Researcher: One glutamate on a target loop catches my eye, because the binder reaches it from three separate places. The target is a DUF3806 domain-containing protein from Alteromonadaceae, and the binder is a nanobody, numbered straight along its chain. Here are the starting sequences.

Target: MTPKELEELMSDCAENAVKTAKDEFDVTLDFSKQSIANVDDLLLSFIDKYHDQALENEAVFTLCNIFGAYTGETMRRFVDNSQWIYDQSNPNAPYVLLGVGENTYAFAGICYERLVNNSETSVQEYFTKALANHQ

Starting binder: EVQLVESGGGLVQAGGFLRLSCELRGSLFSLFDFAWFRQAPGKEREFVAGMYQRKTYSEFVKGRFTISRDNAKSTVYLQMSSLKPEDTAIYFCARLPLFLPVTDPDSQDYWGRGTQVTVSS

Backbone model:
């Protein structure tokens, strides 16, 4: 996958998150910093609504990547010198990172932690710390 | 349990029309994109149409077939027009994986059982 193809894919994933939030829960995601708190709530809402039936492994993977892309694309609006990085070091579990300067951020991974571990770590807290590194 | 359920196949005369349907059960339809493939007797499964990012069609069906979706019904469609005997095949719906090629049948994660389309001359 070329860098240009990855950038287009991640933009499309972020827009898919926007459509999915609106279609499933009537939540508007507007790429604001404040909207990242809605990502935390949306992930729990998917668990509450679907955990018995429709959250199979590929649905969980897709949720994490579209909301991770949304969170990363939101960060990109407030920082310079960012790019998506496609990590295939494990070919059975490829993932994407947002590179900003010398740092990389695993937004899809933090979404996964929130979904599966009912974790105290929030997407909003991770985002806030990530953004602070570049302000 | 994730299932793709195709319907709408049948026997039709050349020049005719059919609409194939594919319903996703056991997963979140709105999260995914879908494609149609077909397999004629003695041939490999081949790409027909897909909905990734924009609608994409094989050269053999371009201008004659249209792919579409209805999220409220968890259903993707293949509208087939100007059917030819060479369109005779089993038609399969497939769910597209997030990071893999759309047109490669070996890259798809779920398949329906298929629906037979037979076009008589």
């Amino acid at each position: 996958m070329t860098p240009k193809e990855l950038e287009e894919l991640m933009s499309d994933c972020a827009e898919n998150a926007v459509k999915t939030a609106k279609d499933e829960f009537d939540v508007t995601l507007d790429f604001s910093k404040q909207s990242i708190a809605n990502v935390d709530d949306l992930l729990l809402s998917f668990i509450d609504k679907y955990h018995d039936q429709a959250l199979e492994n590929e649905a969980v993977f897709t949720l994490c990547n579209i909301f991770g892309a949304y969170t990363g694309e939101t960060m990109r609006r407030f920082v310079d010198n960012s790019q998506w990085i496609y990590d295939q070091s494990n070919p059975n579990a490829p993932y994407v990172l947002l590179g900003v300067g010398e740092n990389t951020y695993a937004f899809a991974g933090i979404c996964y932690e929130r979904l599966v571990n009912n974790s105290e770590t929030s997407v909003q807290e991770y985002f806030t710390k990530a953004l602070a590194n570049h302000q | 349990e994730v299932q793709l359920v195709e319907s709408g196949g049948g026997l039709v005369q050349a020049g005719g029309f059919l609409r194939l349907s594919c319903e996703l059960r056991g997963s979140l339809f709105s999260l995914f994109d879908f494609a149609w493939f077909r397999q004629a007797p003695g041939k490999e499964r081949e790409f027909v149409a897909g909905m990734y990012q924009r609608k994409t069609y094989s050269e053999f069906v371009k201008g004659r077939f249209t792919i579409s979706r209805d999220n409220a019904k968890s259903t993707v469609y293949l509208q087939m027009s100007s059917l030819k005997p060479e369109d005779t095949a089993i038609y399969f719906c497939a769910r597209l994986p997030l990071f893999l090629p759309v047109t490669d049948p070996d890259s798809q994660d779920y398949w329906g059982r298929g629906t037979q389309v037979t076009v008589s001359s």

Which residue is that glutamate, and what surrounds it?

Modeller: It's target E56. Binder S27, in CDR1, hydrogen-bonds to it, binder R95, in CDR3, forms a salt bridge with it, and framework V2 packs against it. Nearby, binder L28, L31 and F32 from CDR1 and L98 and F99 from CDR3 rest on a largely greasy helical surface that includes target F46, A59, F61 and L63. The poses and the binding changes alike come from a structure prediction model's own rating of each interface; nothing here is measured.

Researcher: Round one. I'm deciding whether to order the variant with L28->W and S30->N, both in CDR1. Does it bind better or worse than the current lead, which is still the starting design?

Modeller: Worse; predicted binding drops, and the lead stays. Binder L28 packs on target F46, Y50 and A54, while binder S30 hydrogen-bonds to target E24. The model doesn't settle on a placement for W28 or N30, so their contacts are unknown. Tryptophan's bulk may be too much for the space leucine fills, but the two edits aren't separated.

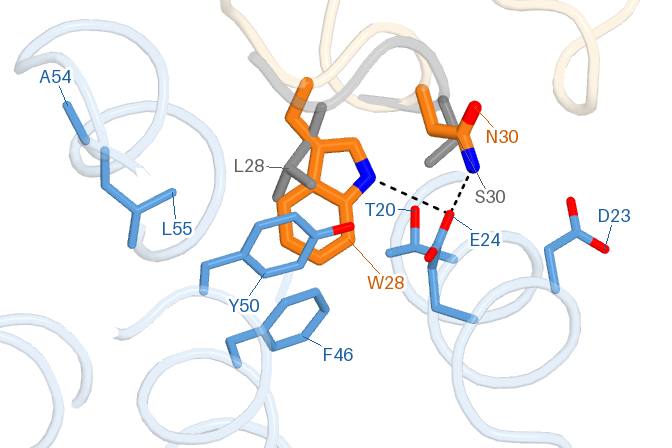
Binder L28->W and S30->N near target T20, D23, E24, F46, Y50, A54 and L55, with the old side chains gray, the new ones orange and the target's residues blue. Dashes in these pictures mark polar contacts in a single prediction; a bond that most other predictions lack is treated as absent in the text.

Researcher: Next, S27->T in CDR1 with L98->T in CDR3. Does this variant represent an improvement in binding?

Modeller: No, a predicted regression, so the lead is unchanged. Binder S27 is the hydrogen-bonding partner of target E56, and binder L98 packs on target F61 and N65. Neither threonine gets a reliable placement. Threonine at 98 is smaller and more polar than leucine, which probably suits the ring of F61 less well. S27->T may contribute too.

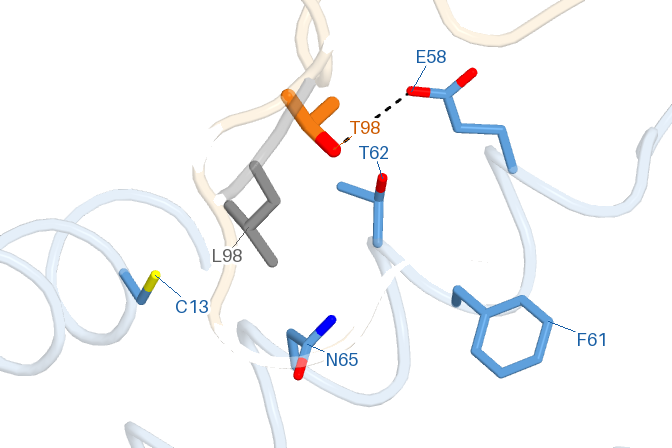
Binder L98->T beside target C13, E58, F61, T62 and N65.

Researcher: Round three pairs L28->F in CDR1 with L98->Y in CDR3. Should that be avoided?

Modeller: Yes, predicted binding drops a long way. The current lead keeps both leucines, L28 against target F46, Y50 and A54, and L98 against target F61 and N65. The variant's own contacts can't be read with any trust. Both edits put a larger aromatic ring where a leucine sits, so crowding is a reasonable guess, at one position or both.

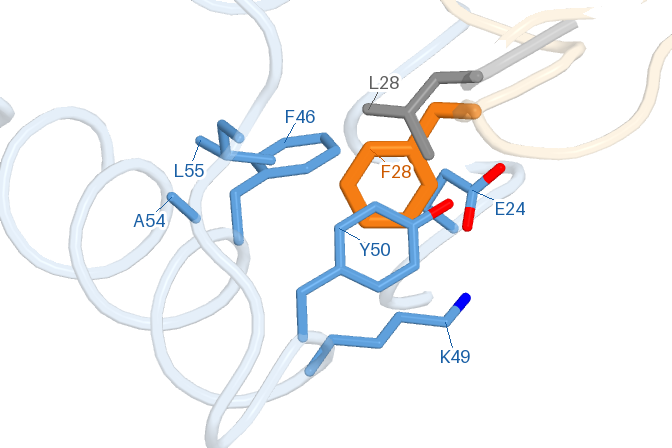
Binder L28->F near target E24, F46, K49, Y50, A54 and L55.

Researcher: Hey, Q53->N in CDR2 plus L98->I in CDR3: good idea or bad idea for binding?

Modeller: Neither, really. Predicted binding holds steady, and the lead stays as it is. Binder Q53 packs on target D12; N53 still does, and adds a hydrogen bond to it. Binder I98 keeps leucine's contacts with target F61 and N65 and also reaches C13. Isoleucine is as greasy as leucine and the same size, which likely explains why the swap is tolerated. The extra hydrogen bond brings no visible gain.

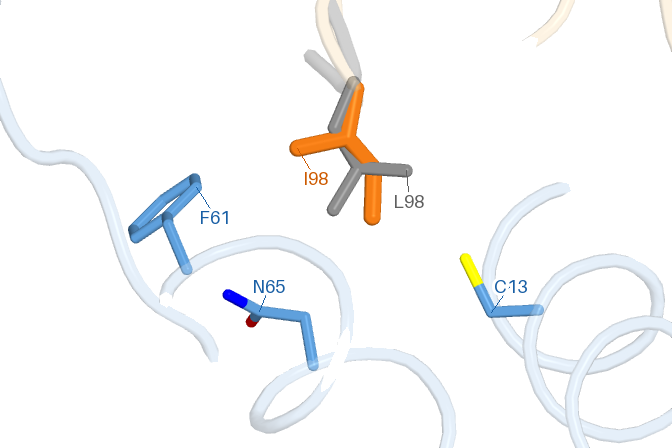
Binder L98->I beside target C13, F61 and N65.

Researcher: Round five has three edits: S27->K and L28->I in CDR1, and L98->N in CDR3. Is it true that they would leave binding unaffected?

Modeller: No, binding is predicted to drop sharply, and the lead stands. Lysine's positive charge might look attractive beside target E56, where S27 hydrogen-bonds, yet the variant as a whole fares badly. No dependable placement exists for any of the three new side chains. One likely cost is N98, a polar group where leucine packs on target F61 and N65, though the round can't isolate it.

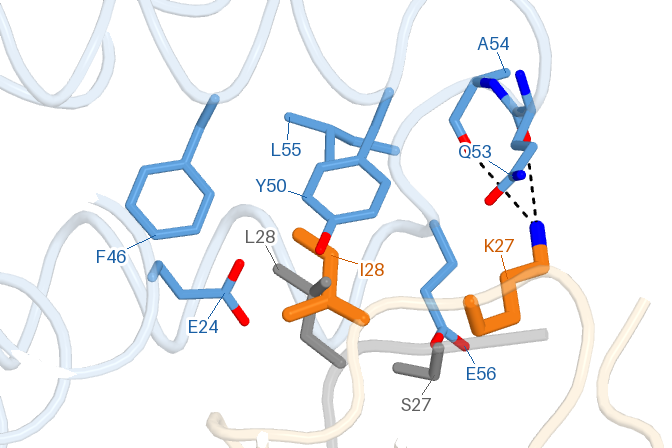
Binder L28->I and S27->K near target E24, F46, Y50, Q53, A54, L55 and E56.

Researcher: Now S30->Y and L31->Q, neighbors in CDR1. I'm deciding whether to order this one. Better or worse than the current lead?

Modeller: Much worse, by prediction, so nothing carries forward. In the lead, binder S30 hydrogen-bonds to target E24, and binder L31 packs on target T20, A59 and L63. The new contacts are too uncertain to describe. Glutamine is polar where leucine meets the greasy A59 and L63, a plausible source of loss, but Y30 arrives at the same time.

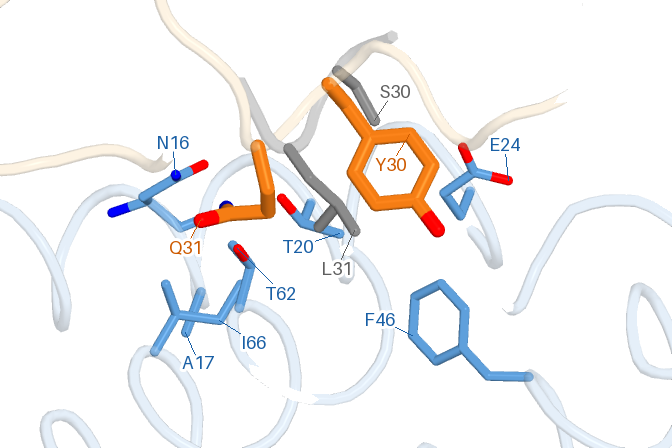
Binder L31->Q and S30->Y, laid onto the earlier design's pose, near target N16, A17, T20, E24, F46, T62 and I66.

Researcher: Round seven: L28->I with S30->R, again in CDR1. Does it represent an improvement?

Modeller: Yes, a predicted improvement, and both edits enter the current lead. Binder I28 still packs on target Y50 and A54 but loses F46. Binder R30 gives up serine's hydrogen bond to target E24, forms a salt bridge with D23, and packs on T20, D23 and E24. A positive side chain beside two acids is sensible chemistry, and may be what helps. F32 loses its contact with target T62, and the edits aren't tested apart here.

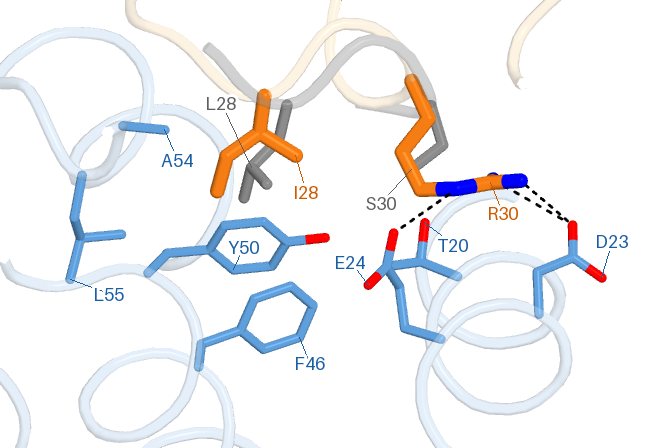
Binder L28->I and S30->R near target T20, D23, E24, F46, Y50, A54 and L55.

Researcher: Next, R30->S in CDR1, which restores the serine, with P97->G and D109->N in CDR3. Should these be avoided?

Modeller: Not necessarily; the prediction is neutral, and the lead keeps R30, P97 and D109. Binder S30 recovers the hydrogen bond to target E24 and loses the salt bridge with D23. Position 97 has no steady target contact either way. D109 sits close to target E58, like charge near like charge, and N109 removes that charge while only grazing E58. Relief there may offset the lost salt bridge, but the round can't show it.

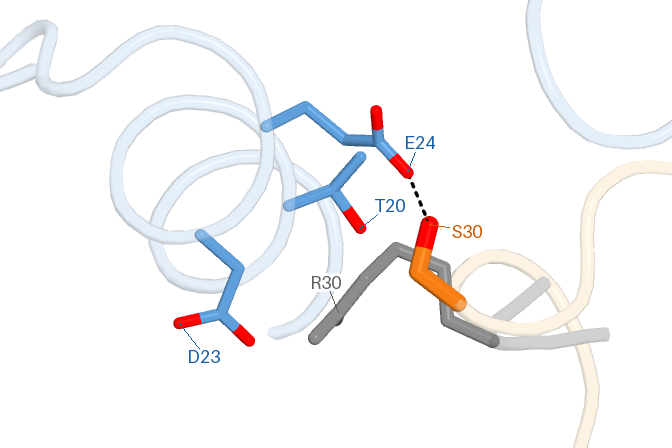
Binder R30->S beside target T20, D23 and E24.

Researcher: Hey, L31->I in CDR1 and Y52->R in CDR2: good idea or bad idea?

Modeller: Good idea; predicted affinity rises by a large margin, and both edits join the lead. Binder L31 packs on target A59 and L63. I31 keeps those, adds T62 and I66, and its backbone hydrogen-bonds to target N16. Binder Y52 gives up its packing on target L9, and R52 finds no steady partner. The broader greasy contact at 31 is the likelier source of the gain, though Y52->R comes along with it.

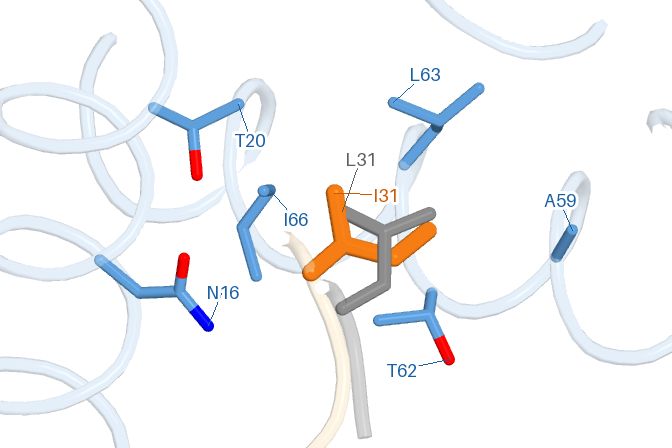
Binder L31->I near target N16, T20, A59, T62, L63 and I66.

Researcher: Round ten is all in CDR3: L98->I, P101->S and Q108->K. Is it true that binding stays unaffected?

Modeller: Yes, essentially unaffected in the prediction, and the lead doesn't change. Binder L98 now packs on target C13, F61 and N65; I98 keeps the first two and lets N65 go. Positions 101 and 108 have no steady target contact before or after. Binder F99 also loses its touch on target M1. A greasy-for-greasy swap at 98 fits a flat result.

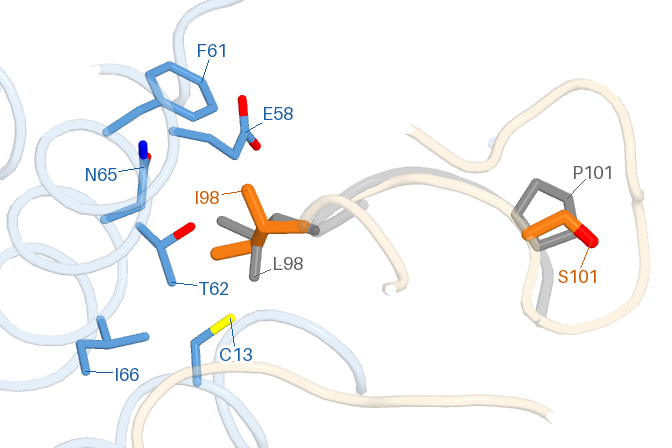
Binder L98->I and P101->S near target C13, E58, F61, T62, N65 and I66.

Researcher: Three CDR1 edits now: S27->N, I31->L and F32->L. I'm deciding whether to order the variant. Better or worse?

Modeller: Far worse, as predicted, and the lead holds. It has S27 hydrogen-bonded to target E56, I31 packed on A59, T62, L63 and I66 with its backbone bonded to N16, and F32 packed on E58, A59 and T62. The variant's contacts can't be trusted. F32->L removes an aromatic ring, which may cost packing, but any of the three could be responsible.

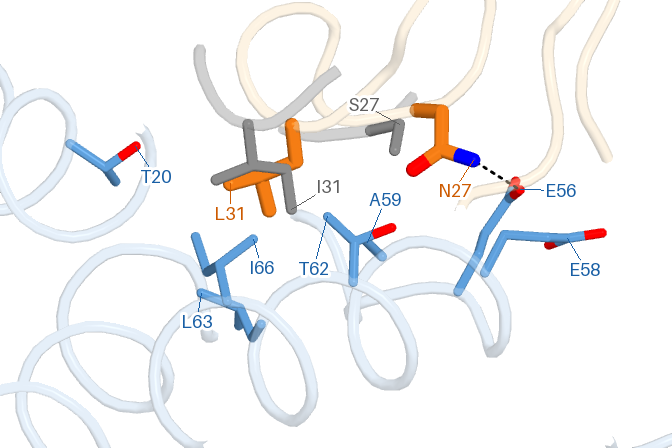
Binder I31->L and S27->N near target T20, E56, E58, A59, T62, L63 and I66.

Researcher: Round twelve combines Q53->S in CDR2 with L98->I and Q108->K in CDR3. Does that represent an improvement?

Modeller: Yes, a predicted improvement, and all three are carried forward. Binder Q53 packs on target D12 and E15; the shorter S53 gives up E15 and hydrogen-bonds to D12. Binder I98 keeps target C13, F61 and N65, while K108 has no steady contact. F99 loses target M1. Since L98->I and Q108->K sit in a neutral round earlier, Q53->S is a reasonable suspect, but not a proven one.

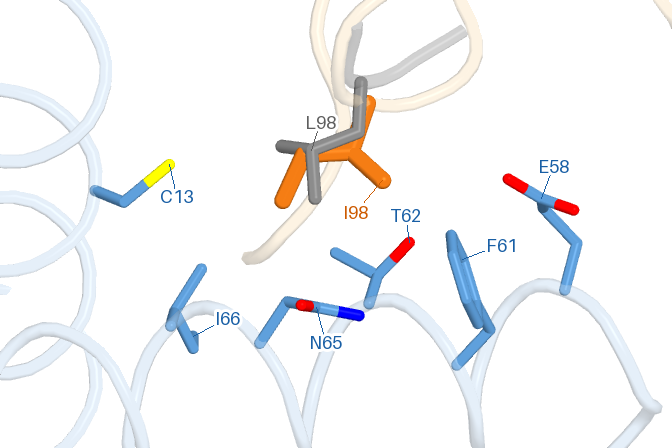
Binder L98->I near target C13, E58, F61, T62, N65 and I66.

Researcher: What about K55->T in CDR2 with P97->G and D104->E in CDR3? Should they be avoided?

Modeller: No, they boost predicted binding, and all three join the lead. The contacts explain little. Positions 55 and 104 have no steady target partner before or after, and position 97 only grazes target E58 either way. The one shift is that binder D109 no longer sits close to E58. Less repulsion between two negative charges might help, but that's a tentative reading.

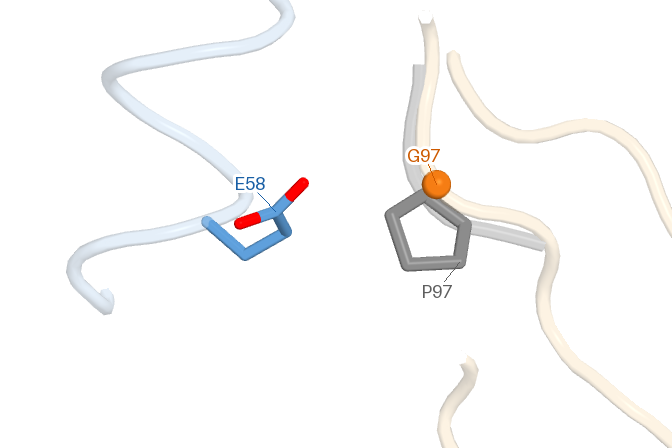
Binder P97->G beside target E58.

Researcher: Hey, R30->S and I31->L, both in CDR1 and both returning to the starting residues: good idea or bad idea?

Modeller: Bad idea; predicted binding drops heavily, and the lead stays. Binder S30 hydrogen-bonds to target E24 but loses the salt bridge with D23 and the packing on K19 and T20. Binder L31 touches target F46, A59 and L63, but loses T62, I66 and the backbone hydrogen bond to N16. Because R30->S sits in a neutral round earlier, I31->L may carry much of the cost, or the pair may hurt together.

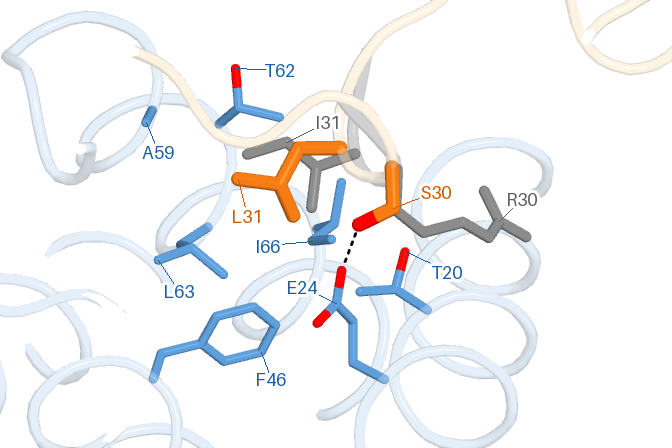
Binder I31->L and R30->S near target T20, E24, F46, A59, T62, L63 and I66.

Researcher: Round fifteen: S27->W in CDR1 and F99->S in CDR3. Is it true that binding is left unaffected?

Modeller: No, it's predicted to fall far, and the lead is kept. Binder F99 packs on target M1, L9, F61, N65, Y86 and V96; S99 keeps only a faint touch on L9. Binder W27 still packs on target E56 but loses the hydrogen bond. A small polar serine can't fill in for a large aromatic ring, so F99->S is probably a major part of the loss, with S27->W unseparated. A new salt bridge from binder R54 to target E8 doesn't rescue it.

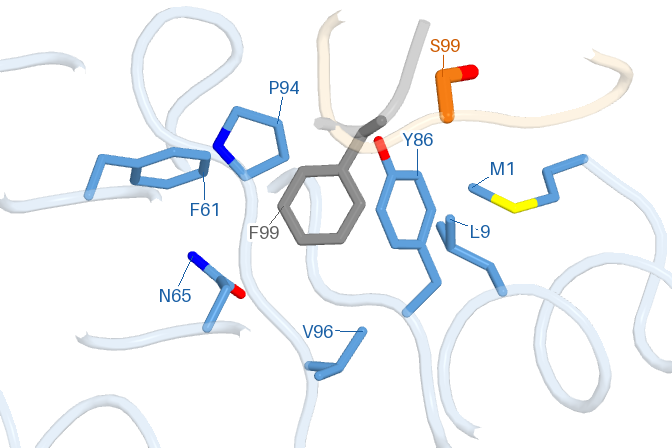
Binder F99->S near target M1, L9, F61, N65, Y86, P94 and V96.

Researcher: So which design ends up as the overall best?

Modeller: The lead from round thirteen, predicted to bind far better than the start. It carries L28->I, S30->R, L31->I, Y52->R, Q53->S, K55->T, P97->G, L98->I, D104->E and Q108->K.

Final binder: EVQLVESGGGLVQAGGFLRLSCELRGSIFRIFDFAWFRQAPGKEREFVAGMRSRTTYSEFVKGRFTISRDNAKSTVYLQMSSLKPEDTAIYFCARLGIFLPVTEPDSKDYWGRGTQVTVSS

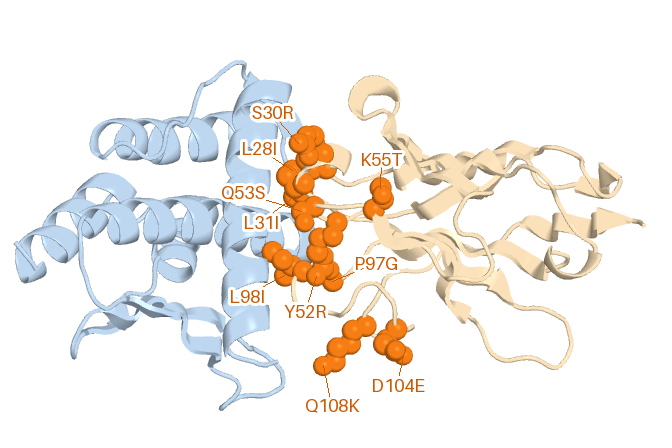
The whole final complex, with the target pale blue, the binder pale orange, and the side chains that differ from the start shown as orange spheres.

Researcher: What does this target want from a binder?

Modeller: The predictions favor a greasy core with polar contacts around it. At binder 28 and 98, leucine or isoleucine is the safe choice; the rounds with aromatics at either position, or with threonine or asparagine at 98, all lose. At 31, isoleucine looks best, leucine weaker and glutamine risky. At 99, keep the large aromatic that meets target F61 and Y86, and at 32 keep phenylalanine, though each is tested only once and in company.

Around that core, keep serine at 27 for target E56: threonine, lysine, asparagine and tryptophan all appear in losing rounds, never alone. R95 and V2 also meet E56 but are never varied. Arginine at 30 suits target D23 and E24, although serine can match it in one round. A small polar residue at 53 suits target D12, with serine in a winning round and asparagine in a neutral one. Avoid negative charge near target E58, more as a precaution than a proven rule. The gains at 55, 97 and 104 come as a set, without a clear contact to credit.